The target is acyl carrier protein from Bacteroidota.

Target sequence: MNEEKLIEIVIEILKNAKKQIPANISMNMDLRNDLGLDSFNLAEMTVRIEDITGIDVFEAGVISTLQDAINRLK

Starting nanobody sequence: QVQLVESGGGSVQAGGSLRLSCAASGNTVSSYSMGWFRQAPGKEREGVAALNPSDGRTYYADSVKGRFTVSLDNAKNTVYLQMNSLKPEDTALYYCAAQGGFFPSGALNPIFYDYWGQGTQVTVSA

All structures and outcomes described here are computed predictions, and none has been measured in an experiment.

The first candidate carries Ile111Glu in the binder's CDR3, and I'd call it a predicted loser for binding the target. Neither it nor the starting design can be placed reliably on the target, so contacts cannot explain the cost of trading a hydrophobic side chain for an acid. The starting sequence remains the working design.

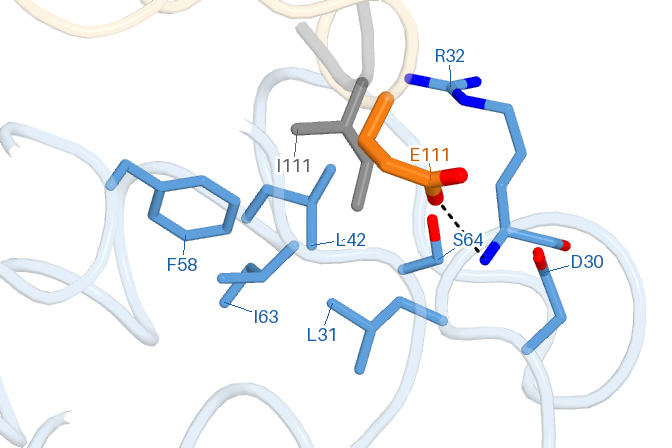
Ile111Glu is shown with the old side chain in gray, the new one in orange and target residues, including Arg32, Phe58 and Ile63, in blue. Only one of the repeated predictions is pictured each time, with dashes for its possible hydrogen bonds; some don't hold up in repeat predictions, and the text doesn't count them.

Should Gly100Leu, Ile111Gln and Phe112Glu be made together in CDR3, recognition of the target is expected to deteriorate. A flexible glycine gains bulk while two hydrophobic side chains turn polar. There is still no dependable pose, and no single change can be blamed. None is kept.

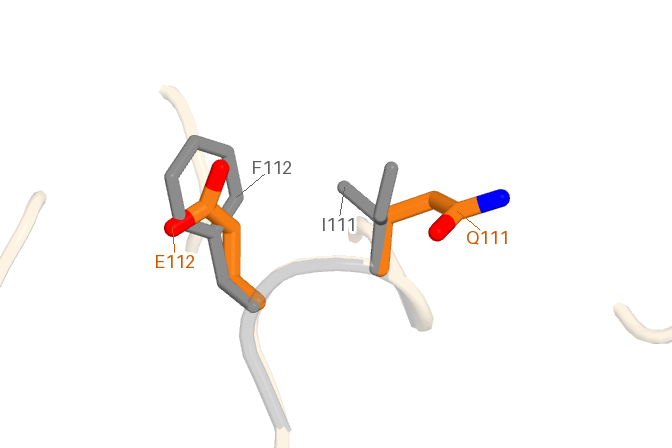
Ile111Gln and Phe112Glu are shown with the old binder laid onto the new pose and no target residue near enough to draw.

Assessed for binding to the target, the Gly101Ala candidate is predicted to bind about as strongly as the working design. Alanine adds a methyl group and restricts the CDR3 backbone, but the binder's placement stays uncertain, and the change is not adopted.

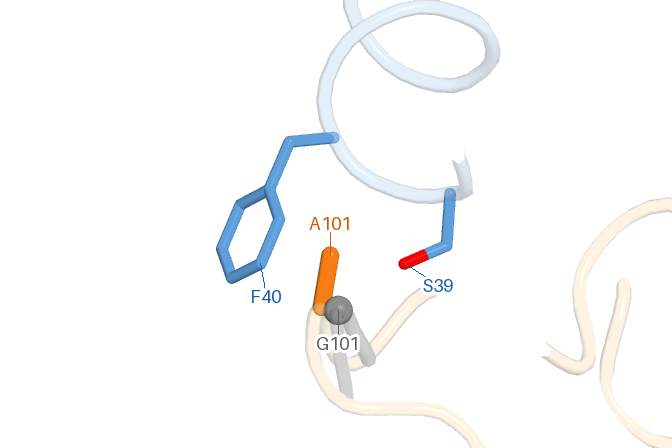
Gly101Ala is shown beside target Ser39 and Phe40.

Candidate Asp114Trp behaves in the model as a compromised binder. It replaces a small acid in CDR3 with a large aromatic ring. With no trustworthy pose before or after, the reason for the loss is open, and the starting sequence stands.

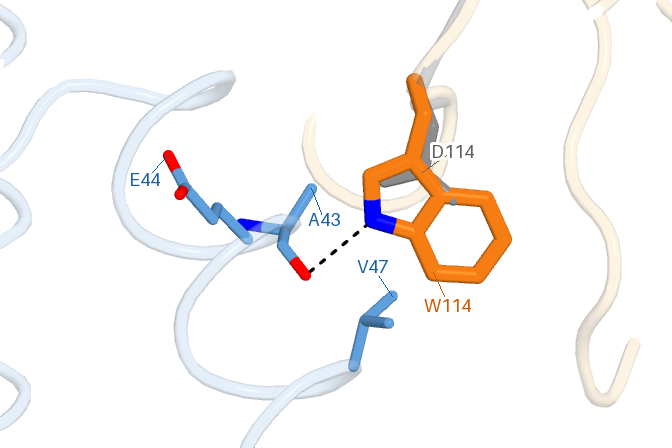
Asp114Trp is shown near target Ala43, Glu44 and Val47, with the old binder laid onto the new pose.

With Gly101Ala, Phe103Leu and Ile111Thr, the binder's predicted hold on the target tightens. A well-defined pose now appears, with all three CDR3 residues at the interface. Ala101 makes a backbone hydrogen bond to target Ser39 and rests against Ser39 and Phe40, while Leu103 lies against Ala43 and Thr46 on the same helical surface. Thr111 reaches the target's loops, touching Arg32 and Phe58, making a backbone hydrogen bond to Arg32 and hydrogen bonding to the backbone of Ile63.

Threonine is branched like isoleucine but has a hydroxyl, which may suit a site with exposed backbone. Gly101Ala alone made little difference, so the gain probably needs one or both of the other changes, though their shares cannot be separated. This candidate becomes the working design.

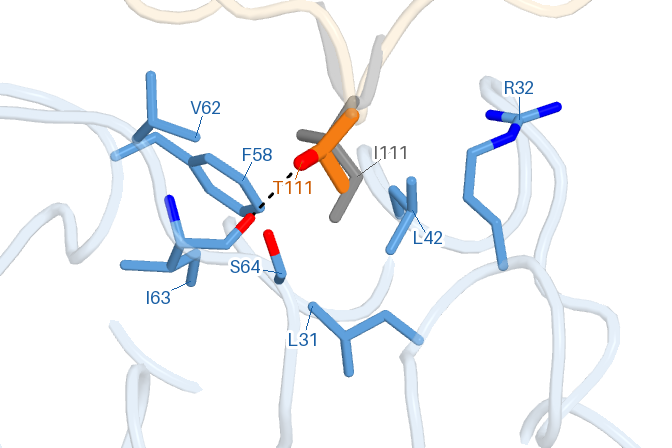
Ile111Thr is shown among target residues including Arg32, Phe58 and Ile63.

Carrying Ser33Ala in CDR1, the binder is improved in predicted binding relative to the working design. Neither serine nor alanine makes lasting contact with the target here, so the interface does not explain the gain. An indirect effect on the binder's loops is possible. The change is carried forward.

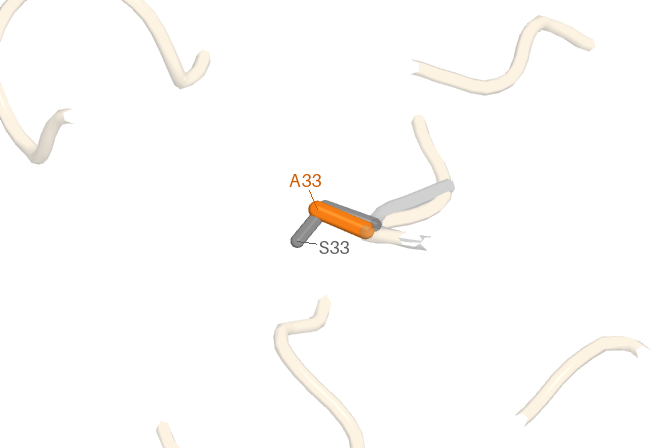
Ser33Ala is shown with no target residue close enough to draw.

I'd call Asn109Thr a loser by a wide margin for predicted binding. In CDR3, Asn109 sits against the target's loop residues Phe58 and Val62, and with threonine the binder no longer has a reliable pose. Branching next to the backbone may disturb the shape of the loop. Asn109 stays.

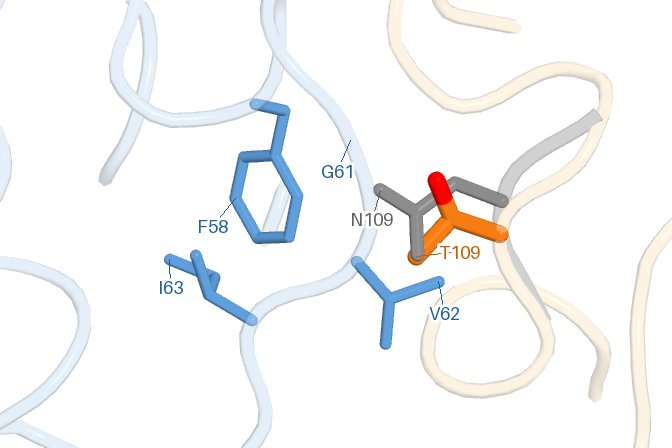
Asn109Thr is shown with target Phe58, Gly61, Val62 and Ile63.

Should Asp114Arg be made, recognition of the target is predicted to deteriorate sharply. In the working design, Asp114 forms a salt bridge with target Arg32 and nestles against target Ser39, hydrogen bonding to both its backbone and its side chain. Arginine would put a positive charge beside another and could not accept those hydrogen bonds, which plausibly explains why the candidate has no settled pose. The change is dropped.

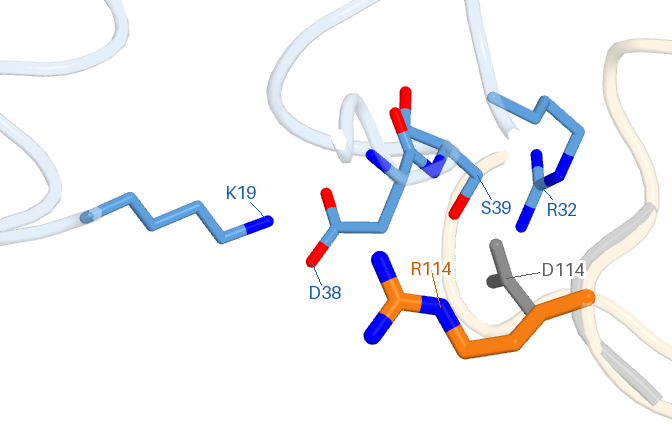
Asp114Arg is shown near target Lys19, Arg32, Asp38 and Ser39, with the candidate laid onto the earlier design's pose.

When the Gln99Ser candidate is assessed, its computed binding is stronger than that of the working design. Gln99 in CDR3 only grazes target Ser39, whereas Ser99 hydrogen bonds to it, so the shorter side chain seems to put a polar group at a better distance. Elsewhere, binder Ser105 gains contact with target Glu59, and binder Phe112 with target Ser39 and Ala43, while binder Thr111 loses touch with target Phe58. Some of the benefit may come from this resettling of the loop. Ser99 joins the working design.

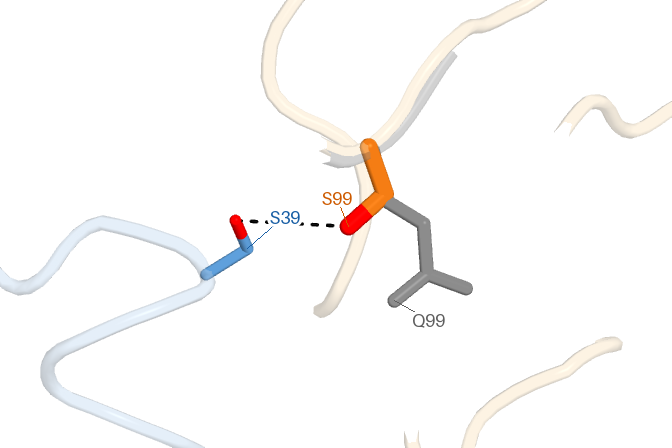
Gln99Ser is shown next to target Ser39.

Candidate Asp114Asn is modelled as a severely compromised binder. Aspartate's salt bridge to target Arg32 and its hydrogen bonds to target Ser39 give way to an uncertain placement. Asparagine is nearly the same size but neutral, which suggests that the charged carboxylate itself matters. Asp114 is retained.

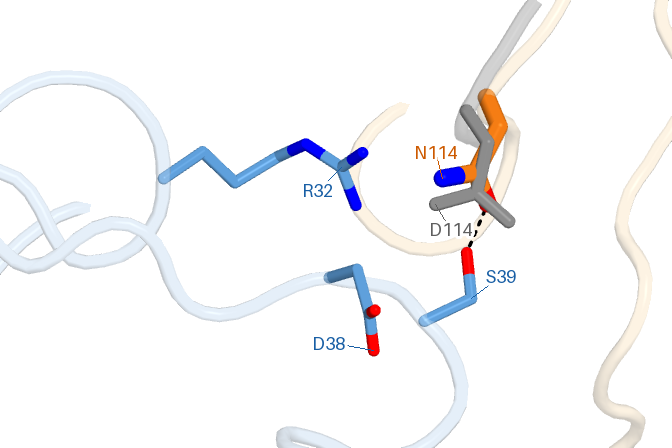
Asp114Asn is shown with target Arg32, Asp38 and Ser39.

With Asp114Phe, the binder's modelled hold on the target loosens greatly. A phenyl ring can replace neither the salt bridge to target Arg32 nor the hydrogen bonds to target Ser39, and no convincing pose remains. Hydrophobic bulk appears to be no substitute at this polar site, and the working design is unchanged.

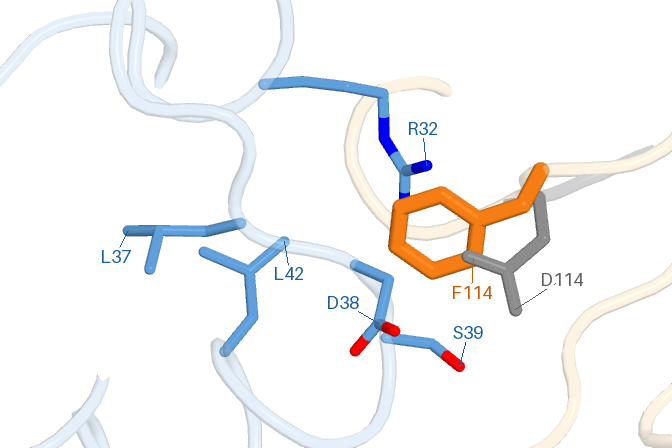
Asp114Phe is laid onto the earlier design's pose, near target residues including Arg32, Ser39 and Leu42.

Carrying Leu103Asn, the binder is predicted to be heavily impaired in binding relative to the working design. Leu103 at this stage fits against target Thr46 and Phe58, while asparagine only brushes those residues and Asp56. The two side chains are similar in size, so the likely cause is a polar amide taking the place of a nonpolar packing surface. Leu103 is kept.

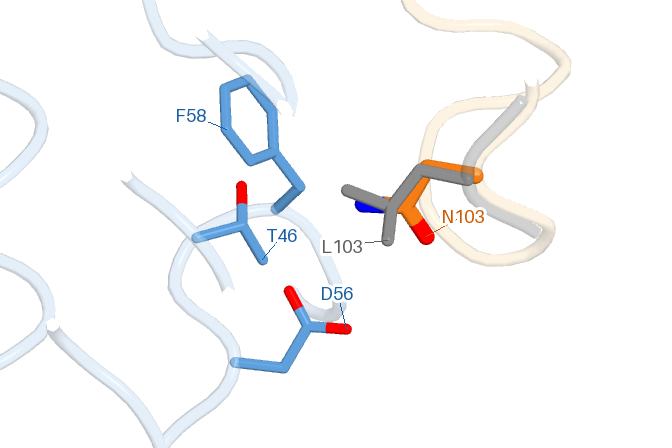
Leu103Asn is shown with target Thr46, Asp56 and Phe58.

I'd call Asn109Ile a loser for computed binding. Isoleucine keeps asparagine's contacts with target Phe58 and Val62 and adds Gly61, but binder Ser105 parts from target Glu59, and binder Phe112 from target Ser39. The extra local contact seems to come at the expense of fit along the rest of CDR3. Isoleucine and threonine both branch next to the backbone, a possible shared drawback, although isoleucine costs less. Asn109 again stays.

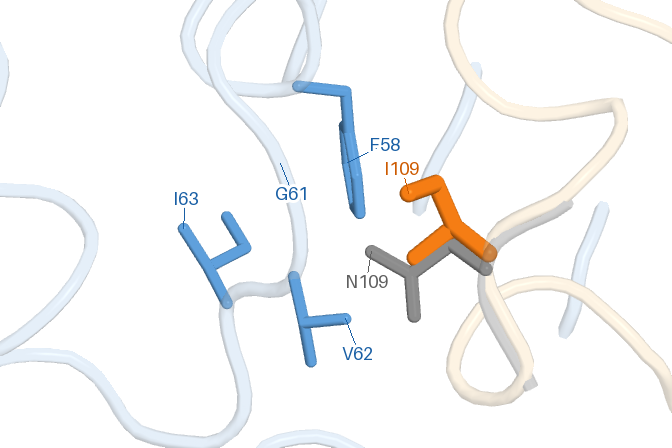
Asn109Ile is shown with target Phe58, Gly61, Val62 and Ile63.

Should Phe112Tyr and Asp114Gln be made together, recognition is expected to become far poorer. Binder Phe112 lies among target Ser39, Leu42, Ala43 and Phe58, and binder Asp114 holds target Arg32 and Ser39. With both replaced, the binder cannot be placed with confidence. Losing the acid could be enough, given the other results at position 114, so the effect of tyrosine's added hydroxyl is unknown. Neither change is kept.

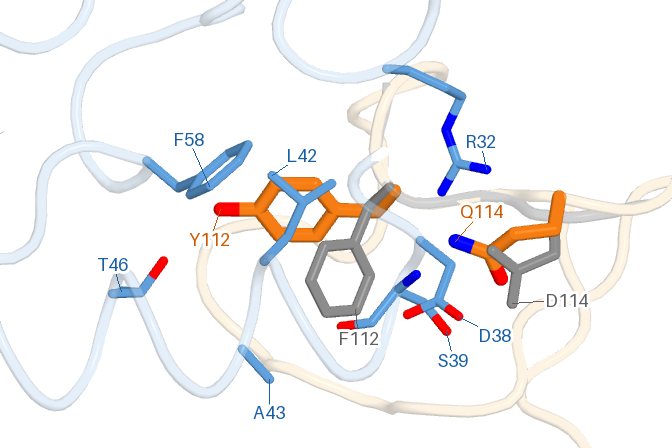
Phe112Tyr and Asp114Gln are laid onto the earlier design's pose, near target residues including Arg32, Ser39, Leu42 and Phe58.

The candidate with Asn52Arg and Gly106Ala is predicted to bind more strongly than the working design. Position 52, in CDR2, has no persistent target contact before or after. In CDR3, Gly106 scarcely reaches target Phe58, whereas Ala106 packs against it, and binder Pro110 gains contact with target Val62. A methyl group filling a small gap is a reasonable explanation, but neither change is tried alone, so the credit cannot be assigned. Both are carried forward.

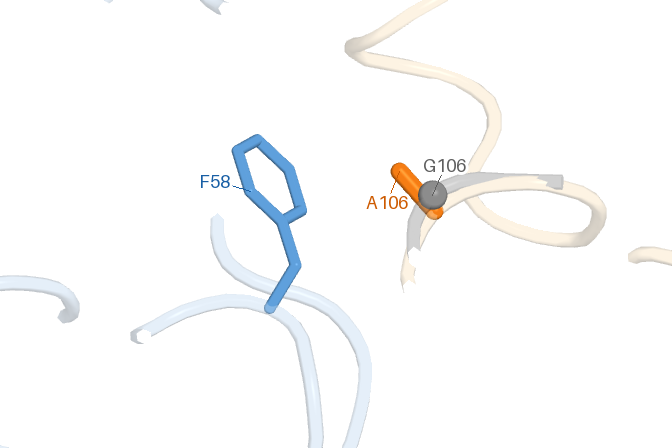
Gly106Ala is shown beside target Phe58.

Candidate Ala106Phe behaves as a much weaker binder in the prediction. Where alanine touches only target Phe58, the ring also reaches Ala43 and Thr46. Binder Leu103 gains contact with target Ala43, but both it and binder Asn109 lose target Phe58. The large ring probably crowds its neighbours out of their places, and Ala106 is retained.

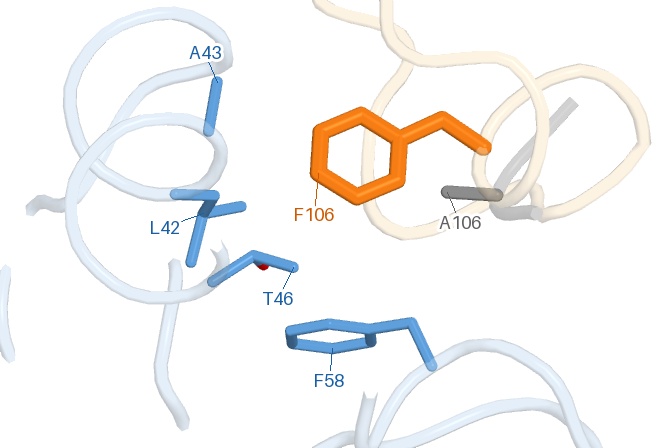
Ala106Phe is shown with target Leu42, Ala43, Thr46 and Phe58.

The best design overall combines Ser33Ala, Asn52Arg, Gln99Ser, Gly101Ala, Phe103Leu, Gly106Ala and Ile111Thr. It is predicted to bind far better than the starting nanobody, and its interface is modelled with confidence.

Final sequence: QVQLVESGGGSVQAGGSLRLSCAASGNTVSSYAMGWFRQAPGKEREGVAALRPSDGRTYYADSVKGRFTVSLDNAKNTVYLQMNSLKPEDTALYYCAASGAFLPSAALNPTFYDYWGQGTQVTVSA

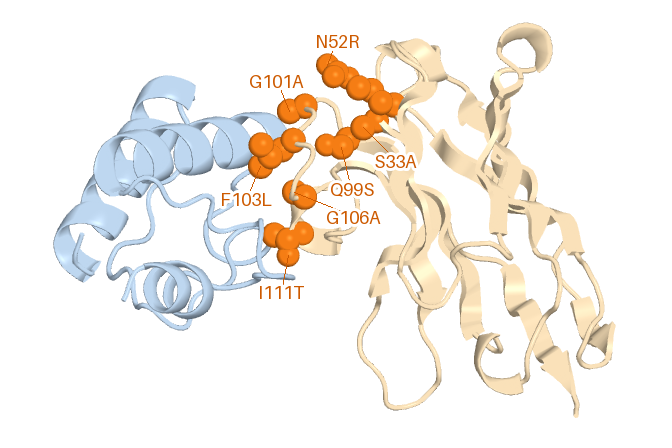
The whole final complex is shown with the target in pale blue, the binder in pale orange and the side chains that differ from the start as orange spheres.

The predictions favor a binder whose CDR3 carries the interface, joining a polar anchor at target Arg32 and Ser39 to close packing around target Phe58. The clearest preference is for aspartate at binder position 114, where arginine, asparagine and phenylalanine each cost the defined pose. Small hydroxyl side chains fit at 99 and 111, with serine bonding to target Ser39 and threonine to the backbone of target Ile63. Backbone hydrogen bonds also tie binder Gly100 and Ala101 to target Ser39, and binder Thr111, Phe112 and Tyr113 to target Arg32, so the loop's shape is probably worth preserving.

For packing, the favored binder has leucine at 103 against target Thr46 and Phe58, a small alanine at 106, and phenylalanine at 112 between the target's helical surface and Phe58. Binder Asn109 and Pro110 cover target Val62, and binder Ser105 hydrogen bonds to target Asp56. Outside the contact surface, binder Ala33 helps for reasons that are unclear, and the contribution of binder Arg52 is unresolved. The predictions argue against removing the charge at 114, putting a polar amide at 103, placing a bulky ring at 106, or using threonine or isoleucine at 109, even where the new side chain touches more of the target.